The target is a lipoprotein from Vibrio.

Target sequence: MKINALFPALFSALALMSGCSDVVSDEYSTYAQAKDERLFDRGWLPDILPEATVKIEVNNDLDANTSEGSFIINQSALSEFIGQLKPAESNNQFQFVDGDNVWVFKVGDDNLVSYTLNKREG

Starting binder sequence: SLEARAEAIVKAVEGDNAYELKQAIYKVYQRLDLFKHKLKKAEEALRTGKGGQKEVDLAKALREQIYVAETAIYKLEKRLKELQ

Predicted complex (target, then binder):
């Protein structure tokens, strides 16, 4: 199943309008706030973060449709969160794939998780 | 018309399964976020006296694209909800 090939053309003219490449930063104190502001529905992070997650920071590159950021999860939720992911190339890196979107999560100290979002066909 | 453009986006989603609808919604949201950001910048330029007719025309085009995108998202999300 697939999206019609004409789909990108319906918007492409405005994508070529002049302007600087823009990165927009947003912060969400809690998972509930992020969900209420539709962070996950917009596709910038997948809706797999533990409900107790806090201090969600996102930096979205609106021209490249990539993202990077971080969040803090509860130690008790770490194993379940990782269980929804696939191992990446290193011990502390895991990935989640949804369509063309690939998130790589890096689990750091103090339950700080950082991530990047890139497109698969690169 | 703007409504016809929104319908074209919705019709571009072939098949009516939840996965395809979610992927289409993500793509439209990515465009919507971009349009809203660029509109905000154009409006600020106009408000601060740093813009002219080019920014007026751009803002008008962006408002139209935002309406189209929001209408398409509404229709796609309604359809996704019906599929459960």
């Amino acid at each position: 199943m697939k999206i019609n090939a004409l789909f990108p053309a319906l918007f492409s003219a405005l994508a070529l309008m002049s302007g600087c490449s823009d990165v927009v930063s947003d912060e969400y104190s809690t998972y509930a706030q992020a969900k209420d502001e539709r962070l996950f529905d917009r596709g910038w992070l997948p809706d797999i973060l533990p409900e107790a997650t806090v201090k969600i920071e996102v930096n979205n590159d609106l021209d490249a449709n990539t993202s990077e950021g971080s969040f803090i999860i509860n130690q008790s939720a770490l194993s379940e969160f990782i269980g929804q992911l696939k191992p990446a190339e290193s011990n502390n890196q895991f990935q989640f794939v949804d369509g063309d979107n690939v998130w790589v999560f890096k689990v750091g100290d103090d339950n700080l998780v950082s991530y990047t979002l890139n497109k698969r066909e690169g | 018309s703007l409504e016809a453009r929104a319908e074209a986006i919705v019709k571009a989603v072939e098949g009516d399964n939840a996965y395809e609808l979610k992927q289409a919604i993500y793509k439209v949201y990515q465009r919507l976020d971009l349009f809203k950001h660029k509109l905000k910048k154009a409006e600020e330029a106009l408000r601060t006296g740093k813009g002219g007719q080019k920014e007026v025309d751009l803002a008008k085009a962006l408002r139209e694209q935002i309406y189209v995108a929001e209408t398409a998202i509404y229709k796609l999300e309604k359809r996704l909800k019906e599929l459960q």

Every structure and binding effect described here is predicted by computation, not measured.

## Candidate 1

Problem: What happens when the binder's second helix changes glutamine 23 to asparagine, lysine 27 to valine and histidine 37 to phenylalanine?

Solution: The predicted effect is negative. Neither design settles into a reliable pose, so contacts cannot explain the difference. The starting design remains the running best.

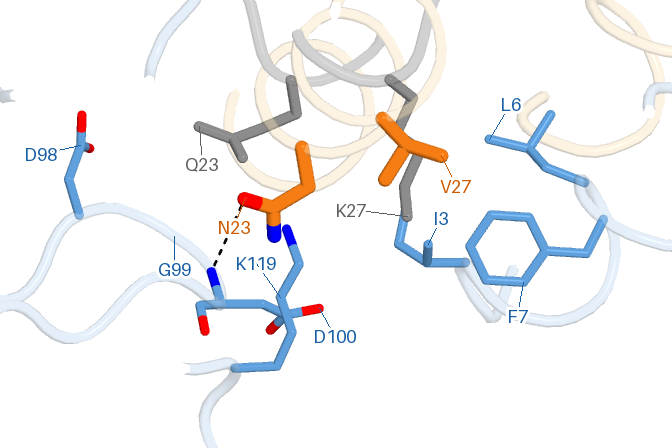
Lysine 27 to valine and glutamine 23 to asparagine near target Ile3 and Asp98, with old side chains gray, new ones orange and target residues blue. The close-ups each come from a single predicted structure, whose polar contacts are dashed; the description keeps to bonds found in a majority of the models.

## Candidate 2

Problem: What follows from one replacement per helix: arginine 5 to glutamine, lysine 41 to glutamine and alanine 69 to leucine?

Solution: The trio is predicted to boost binding and becomes the running best. A credible pose appears, with binder Leu69 against target Phe7, a natural hydrophobic pairing. Binder Gln41 rests on target Cys20 and hydrogen-bonds to Ser21's backbone, while Gln5 makes no lasting contact. Either new attachment could be helping.

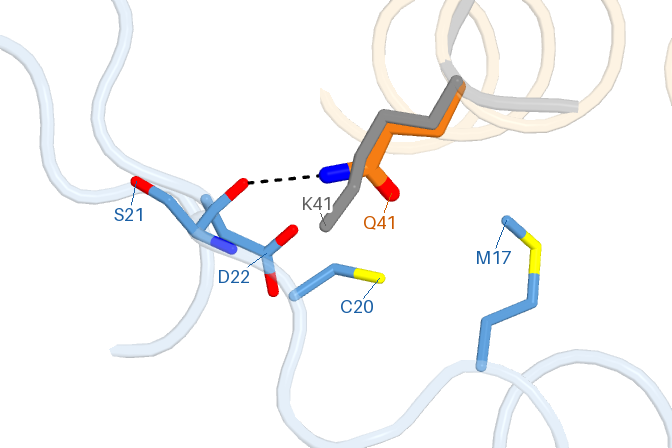
Lysine 41 to glutamine beside target Cys20, Ser21 and Asp22, with the binders superimposed.

## Candidate 3

Problem: How does the binder fare with leucine 34 to methionine in helix 2, plus leucine 69 to lysine and glutamate 77 to tyrosine in helix 3?

Solution: Binding is predicted to diminish sharply, and no dependable pose remains. Binder Leu34 previously met target Leu62. Lysine brings charge to the spot facing target Phe7, and tyrosine cannot keep Glu77's salt bridge to target Arg38; both are plausible costs.

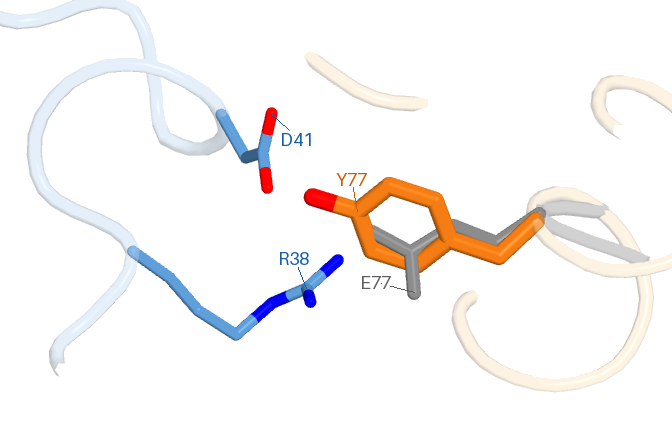
Glutamate 77 to tyrosine, overlaid near target Arg38 and Asp41.

## Candidate 4

Problem: What if helix 2 takes tyrosine 19 to glutamate, tyrosine 26 to tryptophan and aspartate 33 to proline?

Solution: The predicted effect is strongly negative, leaving the pose uncertain. In the running best, Tyr19 hydrogen-bonds to the target's Gly99 backbone, Tyr26 covers target Asp41 through Gly43, and Asp33 pairs with target Arg42 and Trp44. Proline removes that charge and may also distort the helix.

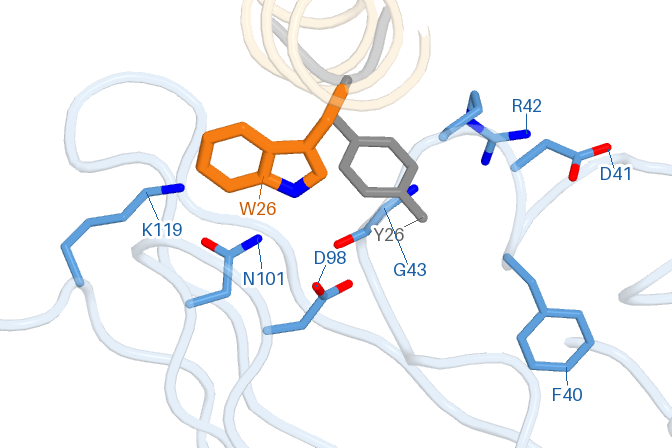
Tyrosine 26 to tryptophan, overlaid near target Asp41, Arg42 and Gly43.

## Candidate 5

Problem: What comes of valine 13 to glutamate in helix 1, with tyrosine 19 to phenylalanine and alanine 24 to valine in helix 2?

Solution: These replacements are predicted to diminish binding, with no trustworthy placement. Binder Val13 and Ala24 both touched target Met1, where added charge or bulk may fit poorly. Phenylalanine also lacks the hydroxyl that probably bonded to target Gly99.

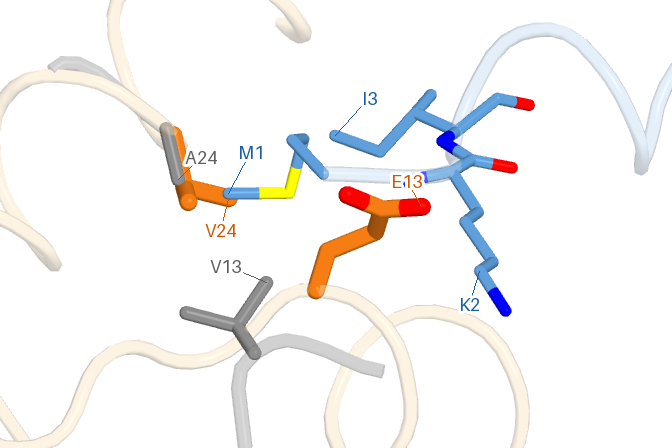
Valine 13 to glutamate and alanine 24 to valine, overlaid near target Met1 and Ile3.

## Candidate 6

Problem: How does helix 2 respond to glutamine 23 to asparagine, tyrosine 26 to arginine and lysine 38 to tyrosine?

Solution: The predicted effect is negative, and the pose becomes unclear. The shorter asparagine may miss Gln23's hydrogen bond to target Asp98, and arginine replaces the ring lying over target Gly43. Binder Lys38 touched target Leu14 and formed a salt bridge with Asp22, which neutral tyrosine cannot do.

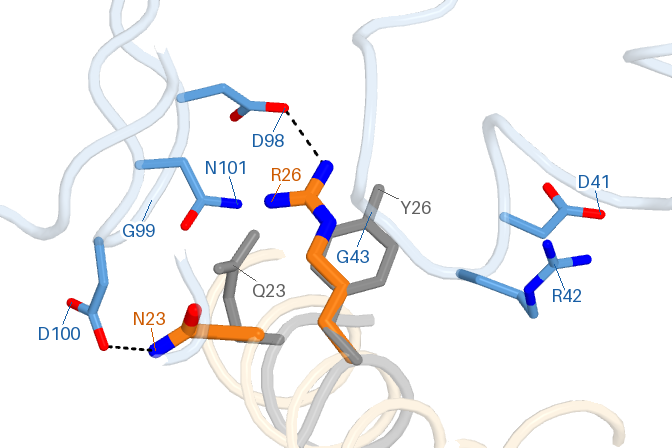
Tyrosine 26 to arginine and glutamine 23 to asparagine near target Gly43 and Asp98.

## Candidate 7

Problem: What results from arginine 31 to methionine, histidine 37 to tyrosine and glutamine 41 to lysine, all in helix 2?

Solution: A large drop in binding is predicted, without a convincing pose. Binder Arg31 lay against target Phe7 and Phe11 while hydrogen-bonding to Asn4, a double role methionine suits poorly. Binder His37 fitted among target Asp22, Val24 and Leu62, perhaps too snugly for tyrosine. Both His37 and Gln41 had bonded to the target's Ser21 backbone.

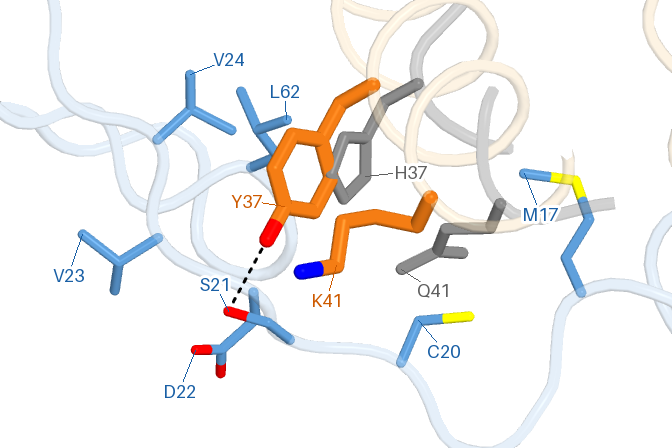
Histidine 37 to tyrosine and glutamine 41 to lysine near target Ser21, Asp22 and Val24.

## Candidate 8

Problem: What about aspartate 16 to serine in a loop, aspartate 33 to serine in helix 2 and leucine 58 to glutamine in helix 3?

Solution: The set is predicted to diminish binding greatly, and the placement is unresolved. Binder Asp16 had no regular partner, while Leu58 touched target Ala13 and Met17. Serine suits a helix better than proline but still forfeits Asp33's salt bridge to target Arg42, suggesting that this charge matters.

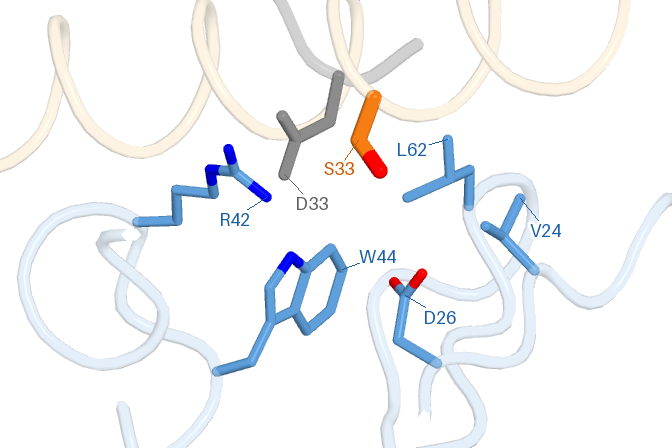
Aspartate 33 to serine near target Arg42 and Trp44.

## Candidate 9

Problem: What is the effect of tyrosine 26 to lysine in helix 2, with leucine 58 to glutamate and glutamine 65 to lysine in helix 3?

Solution: Predicted binding is essentially unchanged, so the running best stays. In a shifted pose, binder Lys26 still touches target Arg42 and Gly43 and adds a salt bridge to Asp98. Binder positions 58 and 65 let go of target Ala13, Met17 and Leu10. Gains may offset losses, and neither Tyr26 nor Leu58 appears indispensable.

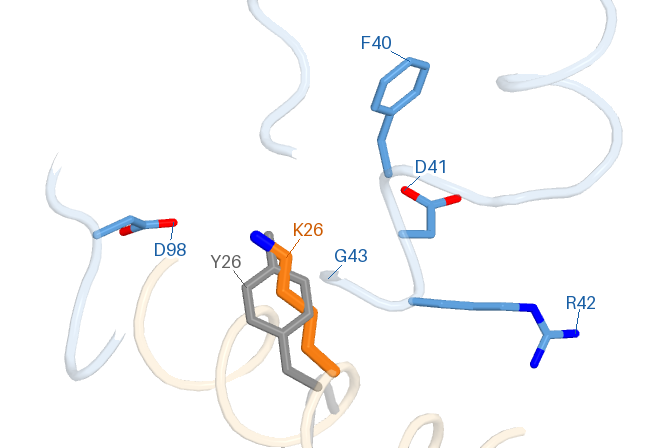
Tyrosine 26 to lysine near target Arg42, Gly43 and Asp98.

## Candidate 10

Problem: What happens with aspartate 16 to tyrosine in the loop, plus isoleucine 25 to leucine and valine 28 to isoleucine in helix 2?

Solution: The predicted effect is strongly positive, giving a new running best. Binder Tyr16 reaches target Met1, plausibly because a ring suits methionine better than a carboxylate does. Leu25 and Ile28 hold no consistent contact, though Val28 had grazed target Ile3. Elsewhere, binder Gln30 gains a hydrogen bond to the target's Arg42 backbone, and binder Phe35 loosens from target Leu14. No replacement can be credited alone.

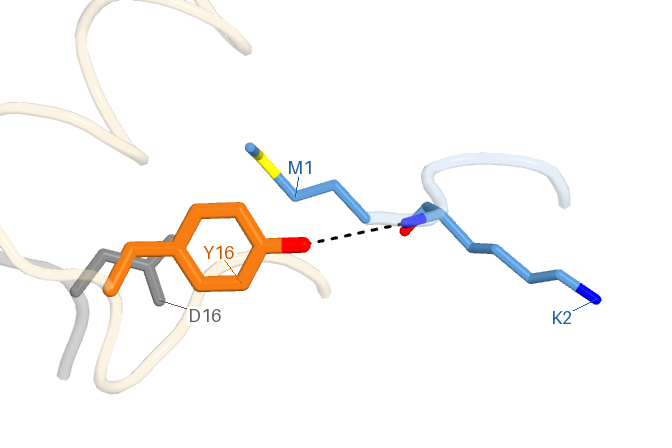
Aspartate 16 to tyrosine beside target Met1 and Lys2.

## Candidate 11

Problem: How do tyrosine 26 to methionine, glutamine 30 to aspartate and alanine 42 to leucine play out in helix 2?

Solution: They are predicted to diminish binding substantially. The binder adopts another pose, with its formerly unengaged position 42 on target Asn91. Position 26 leaves target Asp41 and Gly43, and position 30 leaves target Arg42, Trp44 and Asn65. Aspartate is shorter than glutamine and cannot donate a hydrogen bond, which may contribute.

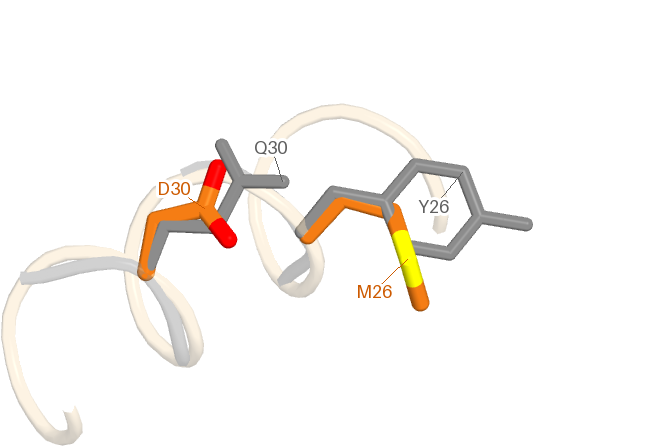
Glutamine 30 to aspartate and tyrosine 26 to methionine on superimposed binders, with no target residue near enough to show.

## Candidate 12

Problem: What follows from histidine 37 to arginine and glutamine 41 to alanine in helix 2, with leucine 58 to tyrosine in helix 3?

Solution: The predicted effect is heavily negative, with no settled pose. Binder Gln41 only brushed target Asp22, and Leu58 touched target Leu16. Arginine, like tyrosine earlier, may be too large for His37's niche between target Val24 and Leu62.

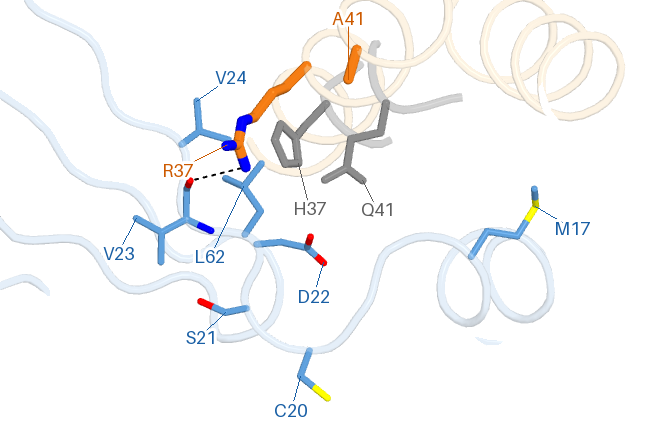
Histidine 37 to arginine and glutamine 41 to alanine near target Asp22, Val24 and Leu62.

## Candidate 13

Problem: What if helix 2 carries tyrosine 26 to histidine, glutamine 30 to threonine and glutamine 41 to leucine?

Solution: Predicted binding falls steeply, and the pose is in doubt. Histidine offers target Asp41 and Gly43 a smaller ring, and leucine cannot hydrogen-bond with target Asp22. Threonine probably lacks Gln30's reach to the target's Arg42 backbone.

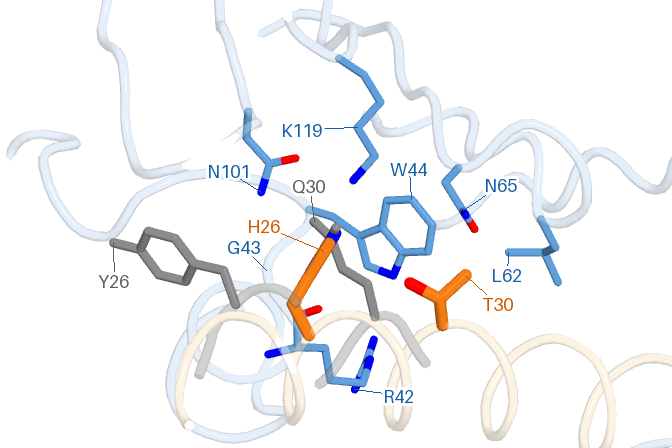
Tyrosine 26 to histidine and glutamine 30 to threonine near target Arg42, Trp44 and Asn65.

## Candidate 14

Problem: How does the binder fare with glutamate 20 to isoleucine, glutamine 30 to methionine and lysine 38 to phenylalanine in helix 2?

Solution: The combination is predicted to diminish binding severely, leaving no reliable pose. Binder Glu20 had no fixed partner. Methionine has Gln30's length but lacks its amide for bonding to target Arg42. Phenylalanine might preserve Lys38's contact with target Met17, but not its salt bridge to Asp22.

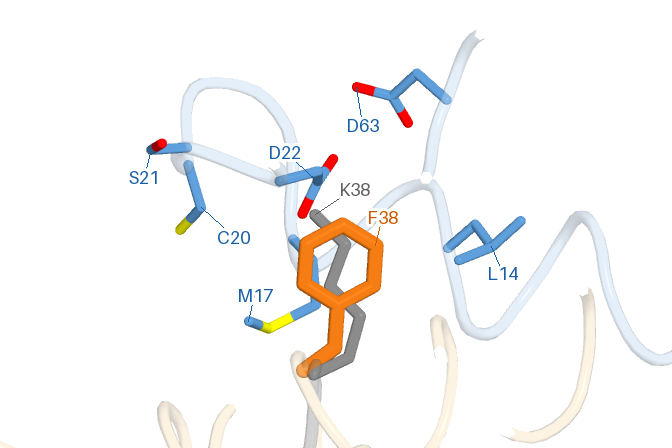
Lysine 38 to phenylalanine, overlaid near target Met17 and Asp22.

## Candidate 15

Problem: What comes of alanine 8 to glutamate in helix 1, with leucine 32 to alanine and phenylalanine 35 to valine in helix 2?

Solution: This candidate is predicted to boost binding and becomes the running best. Binder Val35 sits against target Leu14, which Phe35 only skimmed; positions 8 and 32 stay unengaged. Binder Ile9 and Ala12 now meet target Phe7 and Leu6, and binder Gln30 adds a bond to the target's Gly43 backbone, although Leu58 leaves target Leu16. Smaller side chains may let the helices nestle closer.

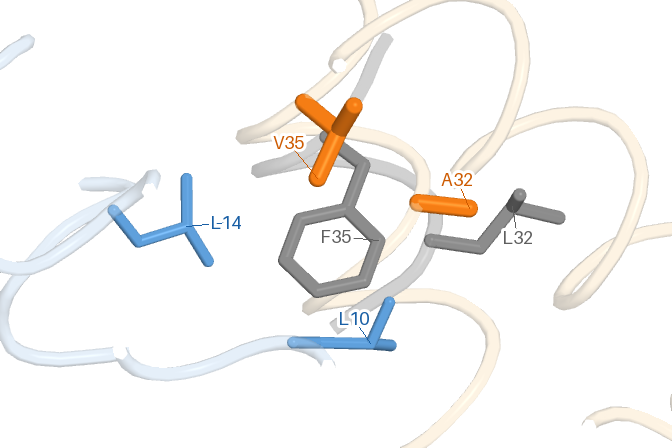
Phenylalanine 35 to valine and leucine 32 to alanine near target Leu10 and Leu14.

## Candidate 16

Problem: What results from leucine 25 to isoleucine, arginine 31 to glutamine and valine 35 to tyrosine in helix 2?

Solution: The predicted effect is markedly negative, and a dependable pose is lost. Binder Leu25 had no lasting target contact. Glutamine probably covers less of target Phe7, Phe11 and Leu14 than Arg31 did, and tyrosine may crowd Leu14 where valine fitted.

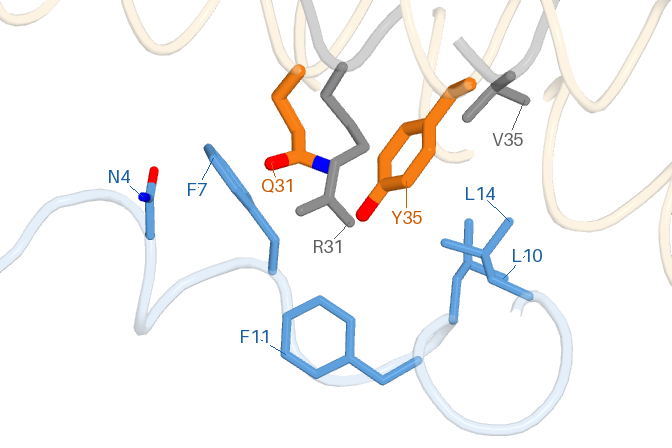
Arginine 31 to glutamine and valine 35 to tyrosine near target Phe7, Phe11 and Leu14.

## What the target wants

Candidate 15, which also carries the replacements from candidates 2 and 10, is the overall best. It has a confidently modelled interface and far better predicted binding than the start.

Final binder sequence: SLEAQAEEIVKAVEGYNAYELKQALYKIYQRADLVKHKLKQAEEALRTGKGGQKEVDLAKALREQIYVLETAIYKLEKRLKELQ

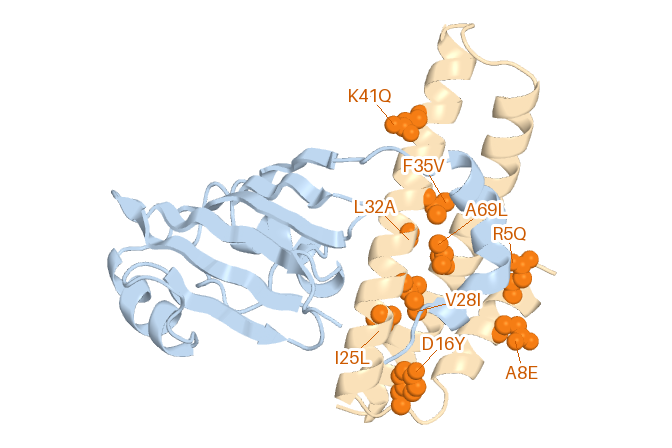
The final complex, with the target pale blue, the binder pale orange and side chains that differ from the start as orange spheres.

The predictions favor hydrophobic cover for the target's N-terminal stretch: binder Tyr16 on Met1, Ile9, Ile28 and Leu69 around Phe7, and Leu34 and a compact Val35 on Leu14. The long chain of binder Arg31 spans target Phe7, Phe11 and Leu14.

They also favor precise polar partners, mostly along helix 2. Binder Asp33 and Glu77 offer negative charge to target Arg42 and Arg38, while binder Lys27 and Lys38 offer positive charge to target Asp100 and Asp22. Binder Gln30 bonds to the target's Arg42 and Gly43 backbone, Tyr19 to that of Gly99, and Gln23 and Tyr26 to target Asp98.

Because the replacements come in groups, single-position lessons remain inferences. The predictions argue against removing those salt bridges, replacing Gln30 or Arg31, enlarging His37 or Val35, and putting proline within helix 2.